Student: A histidine followed by two glycines stands out in this site, in a loop leading into a helix. It belongs to a glycosyl transferase family 28 C-terminal domain-containing protein from the Terrabacteria group.

The target is: MILVLLGTQNNSFHRLLEEVEKNIKNKTIQEEVIVQAGYTKFESKNMKIIDLMSKEELAEYQDKASLIITHGGVGSIISSIEKGKKVIAVPRKHEYGEHVNNHQIQIIKDFTDKGYIIGIENVEDLHDAIIKSKTFEPIKYQPNNSKMLKIIENFIENI

The starting nanobody is: QVQLQESGGGLVQAGGSLRLSCAVSGSSLSSIIVDWYRQAPGKQRELVASLLFGVVTRYADSVKGRFTITRDNAKNTVYLQMNSLKPEDTAVYYCHALEFDDYTNLPKGDYWGQGTQVTVSS

The two are predicted to dock like this:
Amino acid sequence: MILVLLGTQNNSFHRLLEEVEKNIKNKTIQEEVIVQAGYTKFESKNMKIIDLMSKEELAEYQDKASLIITHGGVGSIISSIEKGKKVIAVPRKHEYGEHVNNHQIQIIKDFTDKGYIIGIENVEDLHDAIIKSKTFEPIKYQPNNSKMLKIIENFIENI
Amino acid sequence: QVQLQESGGGLVQAGGSLRLSCAVSGSSLSSIIVDWYRQAPGKQRELVASLLFGVVTRYADSVKGRFTITRDNAKNTVYLQMNSLKPEDTAVYYCHALEFDDYTNLPKGDYWGQGTQVTVSS
Repeated sequence: MILVLLGTQNNSFHRLLEEVEKNIKNKTIQEEVIVQAGYTKFESKNMKIIDLMSKEELAEYQDKASLIITHGGVGSIISSIEKGKKVIAVPRKHEYGEHVNNHQIQIIKDFTDKGYIIGIENVEDLHDAIIKSKTFEPIKYQPNNSKMLKIIENFIENI
Repeated sequence: QVQLQESGGGLVQAGGSLRLSCAVSGSSLSSIIVDWYRQAPGKQRELVASLLFGVVTRYADSVKGRFTITRDNAKNTVYLQMNSLKPEDTAVYYCHALEFDDYTNLPKGDYWGQGTQVTVSS
């Protein structure tokens, strides 16, 4: 199954769910899709929208997922990487009212450049990212890896 | 709300070992920075070791090679293994968490445990 993580914030990321819906309808996605929607309101017959997930439920869905599509929250990205999952990350953007700033863009770029995830900047690129994910070989998470250290140091220095 | 509970302090002879525990509730380790601080009588609180988002460890120079942070994801608990203890390691040890907002990627709160006494006799 494919898991979509929007976090639990009160700003909508409707743009991402619209693009996921397009990819279900065009058969790019043929697996079951489960969404942690938080406060994003979206109605679909093609996805299971869950407003509230416990930490335990989220971890179980992450364990079962074949692919995780997530916003650029550092916790969502790291928890998915730790479980060895293939991750597509899409930044929330200030210009769409999805975020108060654009901090998600830089963290997604850093994880992408180090080979941990497939980062895309624009939701329209989701189709190609899903196709790429089928052959993508992410760097395995290892404790205290120098690539992870550099990403986390940059994150802390630029907040 | 994030809550922290330390345990494992006590009295130990110089050269000995002790393991402190910090049980975390209300957040996952991937969303927080967990720090160990210590405060000796009459001194300022000082940073000893950090676990950054569950994936990166850092240590103060004074404890490198002697102290090790580990974790247990099932118990959502961070450990500080303290080896080769010295009298100057005597202090109250505090667990601290800096919680990050997954939306803003900025800190949204910090939390302290009540502390646990470590006493190293010569």

How do they meet?

Tutor: Every structure and outcome here is predicted, and nothing is measured. Numbering runs sequentially along each chain, with no antibody scheme. Your histidine is target H71, which hydrogen-bonds to D102 in the binder's CDR3. Nearby, CDR2 covers a hydrophobic patch including target I78, M148, I152 and F155.

Student: Is the predicted effect of the binder mutations V55Y+Y103L on affinity positive, negative, or null?

Tutor: Strongly negative. V55 sits among target I78, Y141, M148 and I152, where tyrosine may be too bulky. Leucine also cannot replace Y103's side-chain hydrogen bonds to target N11, E98 and V100. No reliable pose emerges, so the cause is uncertain.

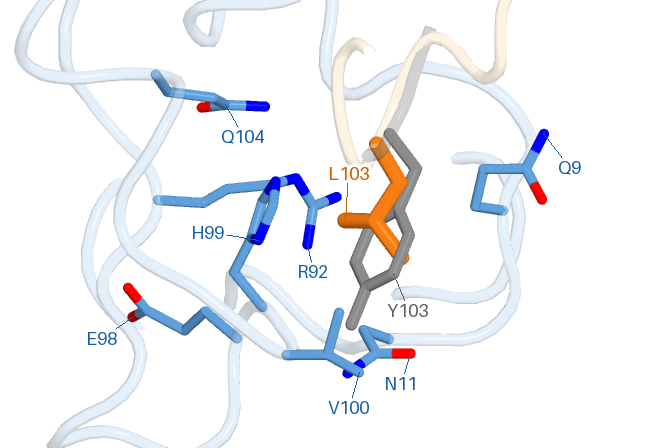
Y103L beside target N11, R92, E98 and H99, with the old side chain gray, the new one orange and target residues blue. In every panel, a dashed line is a polar contact in that particular model; the text goes by what most predictions agree on, which may be fewer bonds.

Student: With F53T+Y103F+N105S, would you expect a stronger or weaker binder?

Tutor: Much weaker than the start, with no dependable placement predicted. Threonine probably covers less of target I78, I152 and F155 than F53 does. Position 103 loses its hydroxyl, and serine may fall short of N105's hydrogen bonds to the backbone of target G72 and V74.

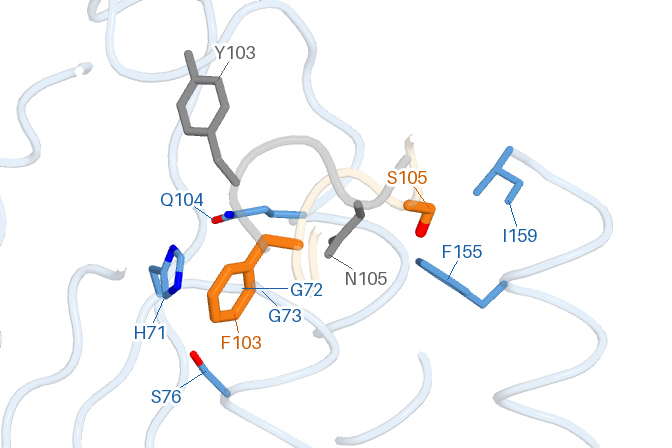
Y103F+N105S laid onto the earlier pose, near target H71, G72 and F155.

Student: Tell me what S27F+S28F+I33P does to predicted affinity.

Tutor: Lowers it sharply, leaving the pose unresolved. Both serines only graze target K55, as I33 does target I156, so lost contacts explain little. Proline and two large rings may distort CDR1.

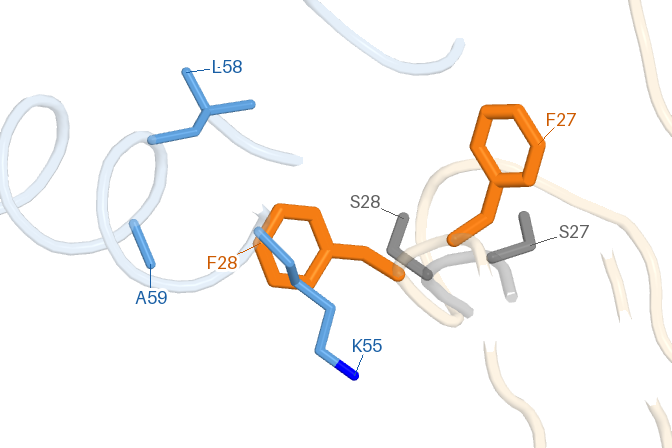
S27F+S28F near target K55, L58 and A59.

Student: Does S31P+D102G+L106R weaken or strengthen modelled binding?

Tutor: Weakens it greatly, with no trustworthy pose. D102 hydrogen-bonds to target H71 and S76 and the backbone of V74, G75 and S76. A carboxylate suits the exposed amides at this helix start, and glycine offers no substitute. Proline beside target G75, or arginine replacing leucine against target H103 and I159, could also hurt.

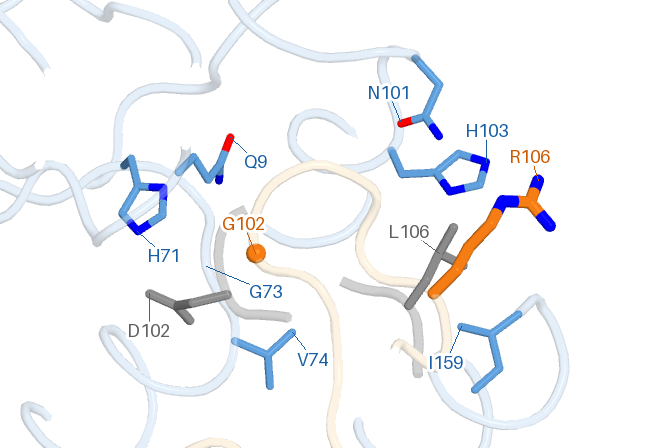
D102G+L106R with target H71, V74, H103 and I159.

Student: Is the computed effect of L106Y+P107F on affinity positive, negative, or null?

Tutor: Negative, by a wide margin. Both original residues rest on target I159. Two aromatic rings may crowd that spot, and losing proline may loosen CDR3, but the new geometry is too uncertain to tell.

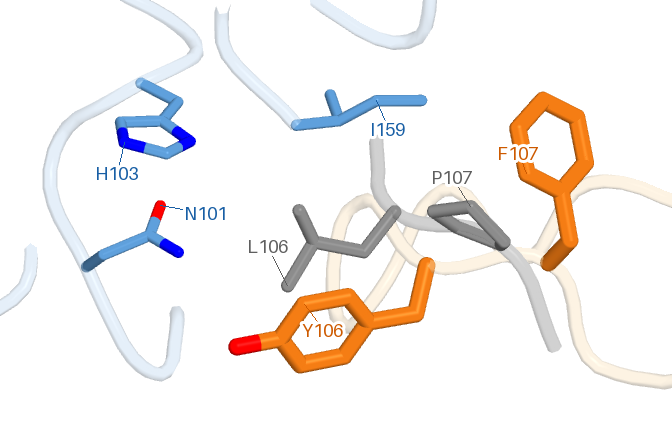
L106Y+P107F beside target N101, H103 and I159.

Student: Would you predict a stronger or weaker binder from S28T+S31L+Y103T?

Tutor: Stronger, so this candidate becomes the best design so far. T28 and L31 settle against target K55 and G75 respectively, which the serines hardly reach. T103 gives up tyrosine's side-chain hydrogen bonds but still lies against target Q9, R92 and H99. Better CDR1 packing may contribute, though no mutation is tested alone.

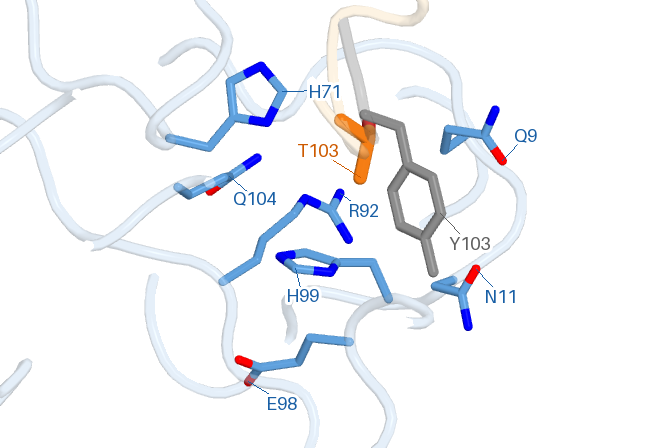
Y103T among target Q9, R92, H99 and Q104.

Student: Building on that, tell me what S30Y+G54N does to expected affinity.

Tutor: Raises it, and both mutations carry forward. S30 contacts target S79, whereas Y30 spans target I78, S79 and E82 and hydrogen-bonds to E82. A ring with a polar tip plausibly suits this mixed surface. N54 finds no lasting partner, while its neighbour V55 trades a backbone hydrogen bond with target N144 for one with Y141.

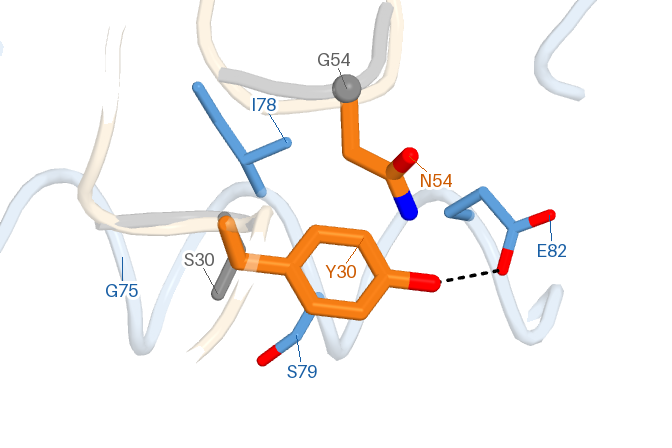
S30Y+G54N with target I78, S79 and E82.

Student: Is L52Y+F53T predicted to weaken or strengthen binding?

Tutor: Weaken it severely, and the binder has no clear placement. L52 and F53 both meet target I152, with F53 also reaching I78 and F155. Enlarging one while shrinking the other probably spoils the hydrophobic fit.

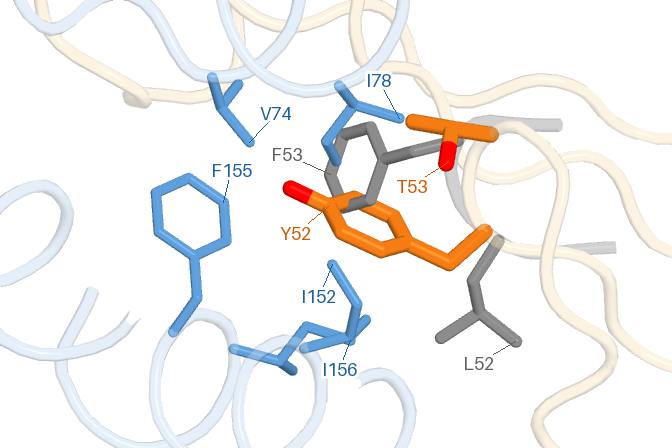
L52Y+F53T laid onto the earlier pose, against target I78, I152 and F155.

Student: For Y30W+V56I, is the predicted effect on affinity positive, negative, or null?

Tutor: Very negative. Tryptophan lacks the hydroxyl that Y30 offers target E82, and isoleucine may overfill V56's space against target M148, L149 and I152. Without a credible pose, both explanations are tentative.

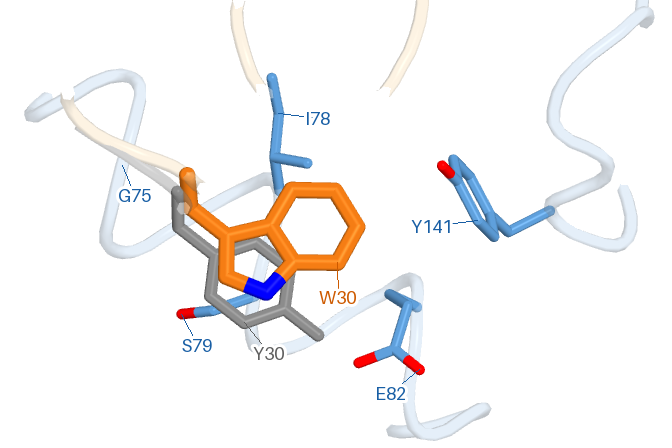
Y30W near target I78, S79, E82 and Y141.

Student: Would L31Q+D101Y+T103L make a stronger or weaker binder in the model?

Tutor: Far weaker, with no settled arrangement. D101 hydrogen-bonds to target Q9, and T103 lies against that same residue, so larger side chains may crowd it. Glutamine also puts a polar group where L31 meets target G75.

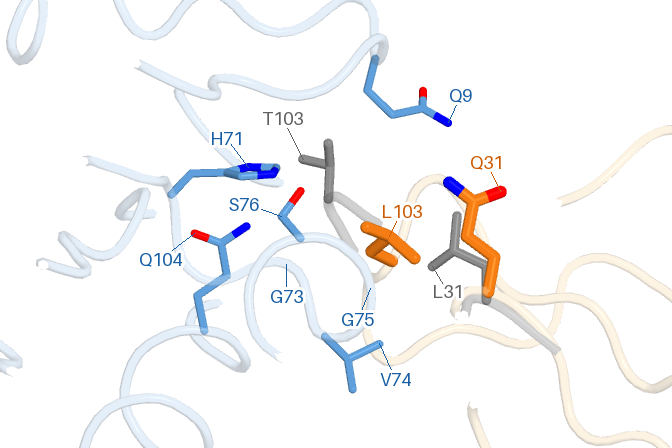
L31Q+T103L laid onto the earlier pose, near target Q9, G75 and Q104.

Student: What does D102S+N105D do to computed affinity?

Tutor: Lowers it steeply. D102's network with target H71 and the helix start disappears, leaving S102 a backbone hydrogen bond to target Q9. D105 still touches target F155, but bonds to target H99 instead of the G72 and V74 backbone. Those groups apparently need precisely placed partners, and a carboxylate further along CDR3 does not compensate.

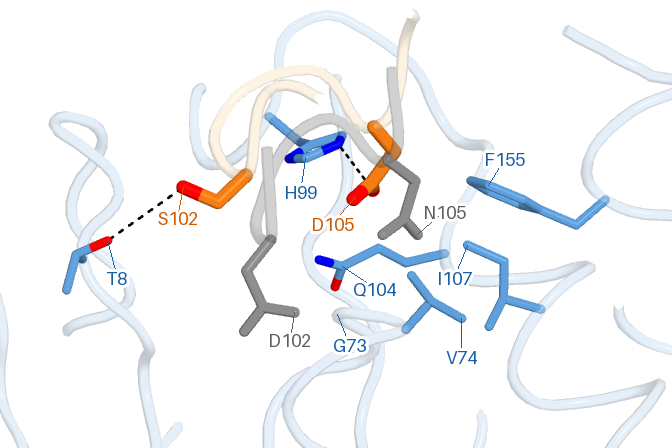
D102S+N105D with target G73, V74, H99 and F155.

Student: Does F100Y+D101S weaken or strengthen predicted binding?

Tutor: Weakens it substantially, and the pose is doubtful. F100 lies on target F155 and I159, nonpolar neighbours that may tolerate a hydroxyl poorly. Serine may also miss D101's hydrogen bond to target Q9.

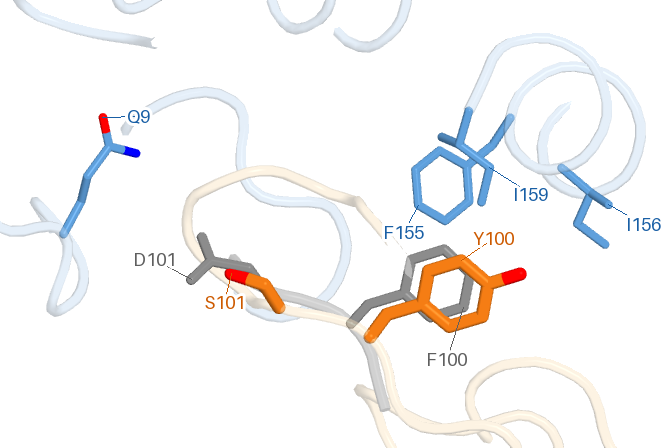
F100Y+D101S beside target Q9, F155 and I159.

Student: Is the expected effect of I32L+T57P on affinity positive, negative, or null?

Tutor: Positive, and both join the best design so far. Position 32 has no stable target contact before or after. T57 has none by this stage, and P57 just brushes target N144. Binder F53 regains contact with target I156, but the contacts hardly explain the gain. The mutations may favor a useful loop shape.

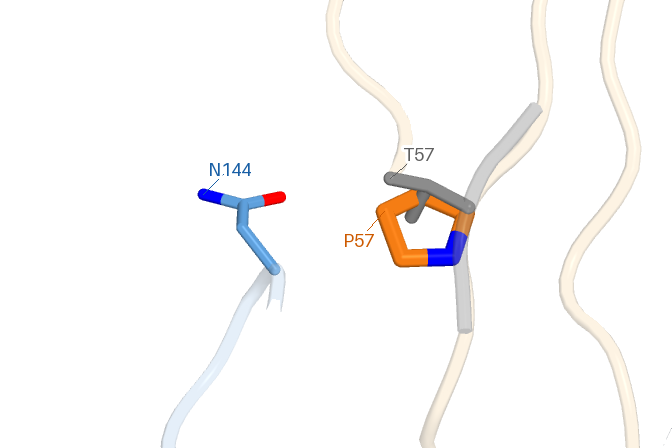
T57P beside target N144.

Student: If P57L+R58E+N105D is added, do you expect a stronger or weaker binder?

Tutor: Much weaker, with no convincing predicted complex. R58 forms a salt bridge with target E153, which glutamate would probably repel. N105D again removes an amide that can donate hydrogen bonds to the target backbone, and P57L releases proline's constraint.

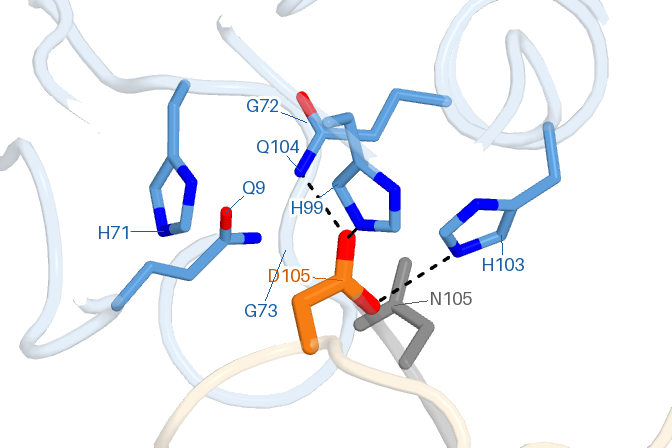
N105D near target H71, G72, G73 and H99.

Student: Tell me what F53L+R58Y does to modelled affinity.

Tutor: Lowers it greatly. F53 now touches target V74, I78, I152, F155 and I156, a spread that leucine may not cover. Tyrosine cannot keep R58's salt bridge to target E153. The candidate's own contacts cannot be assigned reliably.

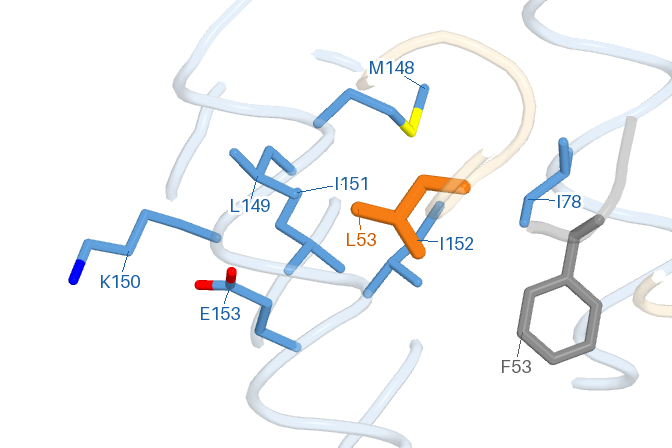
F53L laid onto the earlier pose, near target I78, M148 and I152.

Student: Does Y30W+D101P weaken or strengthen binding in the prediction?

Tutor: Weakens it markedly. W30 keeps target S79 but loses I78 and E82, including the hydrogen bond. P101 loses the bond to target Q9, and binder L31, F53 and V55 shed some packing. Both candidates containing Y30W fare badly, which suggests tyrosine fits better, though neither isolates it.

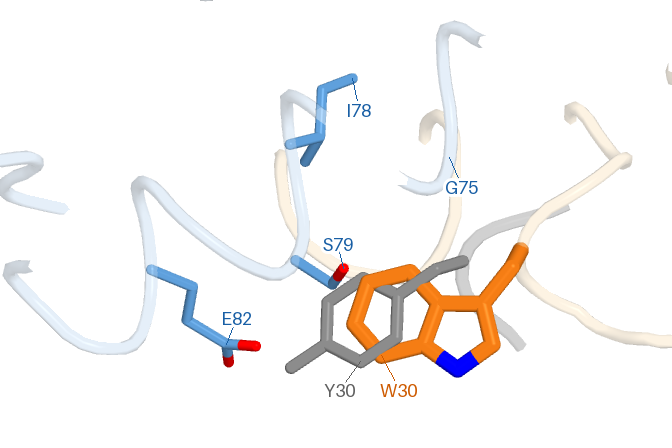
Y30W with target G75, I78, S79 and E82.

Student: Is the predicted effect of T103D+P107L on affinity positive, negative, or null?

Tutor: Strongly negative. D103 gains a salt bridge with target R92 and hydrogen bonds to target H71 and the T8 and Q9 backbone. However, L107 loses proline's contact with target I159, and binder V55 leaves target M148. Lost packing, or the cost of burying another charge beside binder D102, may outweigh the new bonds.

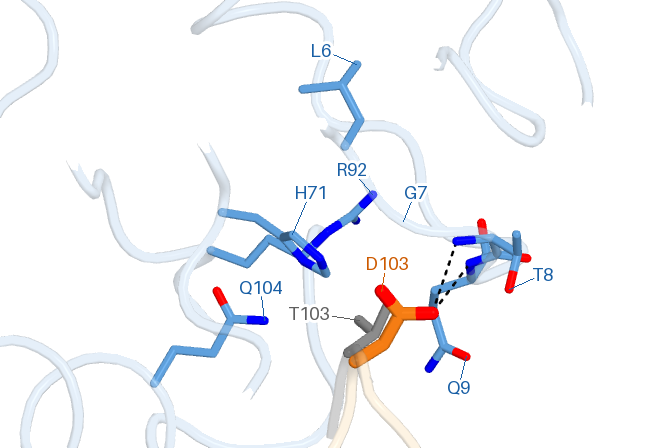
T103D among target T8, Q9, H71 and R92.

Student: With V55F+T104A, would you call the modelled result a stronger or weaker binder?

Tutor: Far weaker. F55 keeps most of valine's partners but loses target M148, while binder V56 and F53 lose target I152 and I156 respectively. A104 gains packing and a backbone hydrogen bond with target H99, which threonine only skims. This and other new contacts apparently do not compensate, perhaps because the larger ring displaces CDR2.

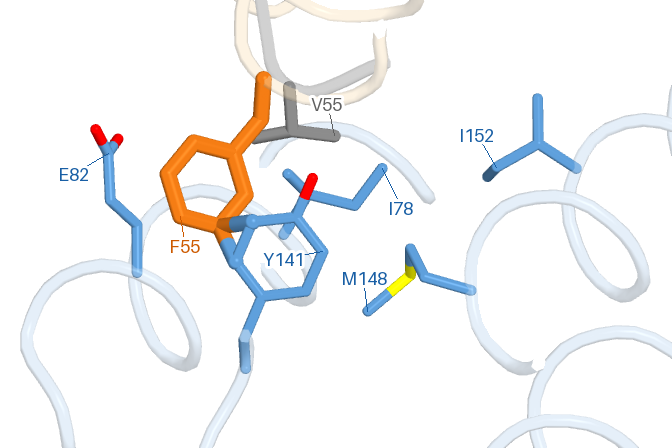
V55F against target I78, E82, Y141, M148 and I152.

Student: Which design comes out best overall?

Tutor: The one carrying S28T+S30Y+S31L+I32L+G54N+T57P+Y103T. It is predicted to bind far better than the start, and its interface is modelled with confidence.

Its sequence is: QVQLQESGGGLVQAGGSLRLSCAVSGSTLYLLIVDWYRQAPGKQRELVASLLFNVVPRYADSVKGRFTITRDNAKNTVYLQMNSLKPEDTAVYYCHALEFDDTTNLPKGDYWGQGTQVTVSS

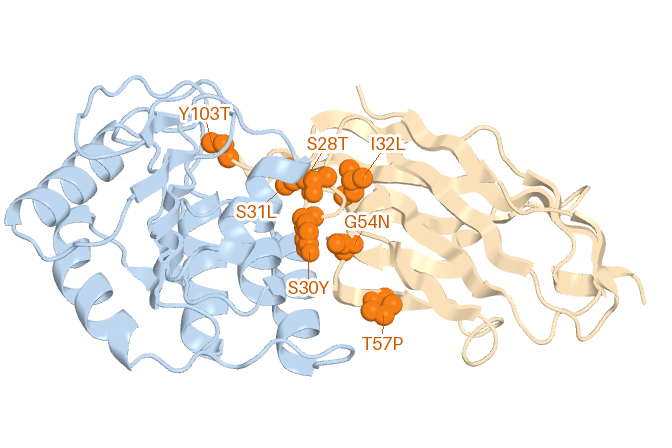
The final complex, with the target pale blue, the binder pale orange and side chains that differ from the start as orange spheres.

Student: So what does this target want from a binder?

Tutor: Because the mutations come in groups, each position's preference is an inference. Around target H71 and the following helix start, the predictions favor precisely placed polar groups: aspartate at binder position 102 and asparagine at 105. Beside them, D101 and a compact, neutral T103 engage target Q9.

On the hydrophobic patch, they favor phenylalanine at binder positions 53 and 100, leucine at 52 and small valines at 55 and 56, with L106 and P107 covering target I159. Around the edges, they favor binder Y30 and framework R71 facing target E82, L31 against target G75, and R58 opposite target E153. Proline at 57, together with leucine at 32, may help through shape.

The predictions argue against enlarging those valines, shrinking F53, moving D102's charge, adding acids at 103 or 105, or replacing R58 or P107. Extra hydrogen bonds appear to be a poor trade when the hydrophobic packing suffers.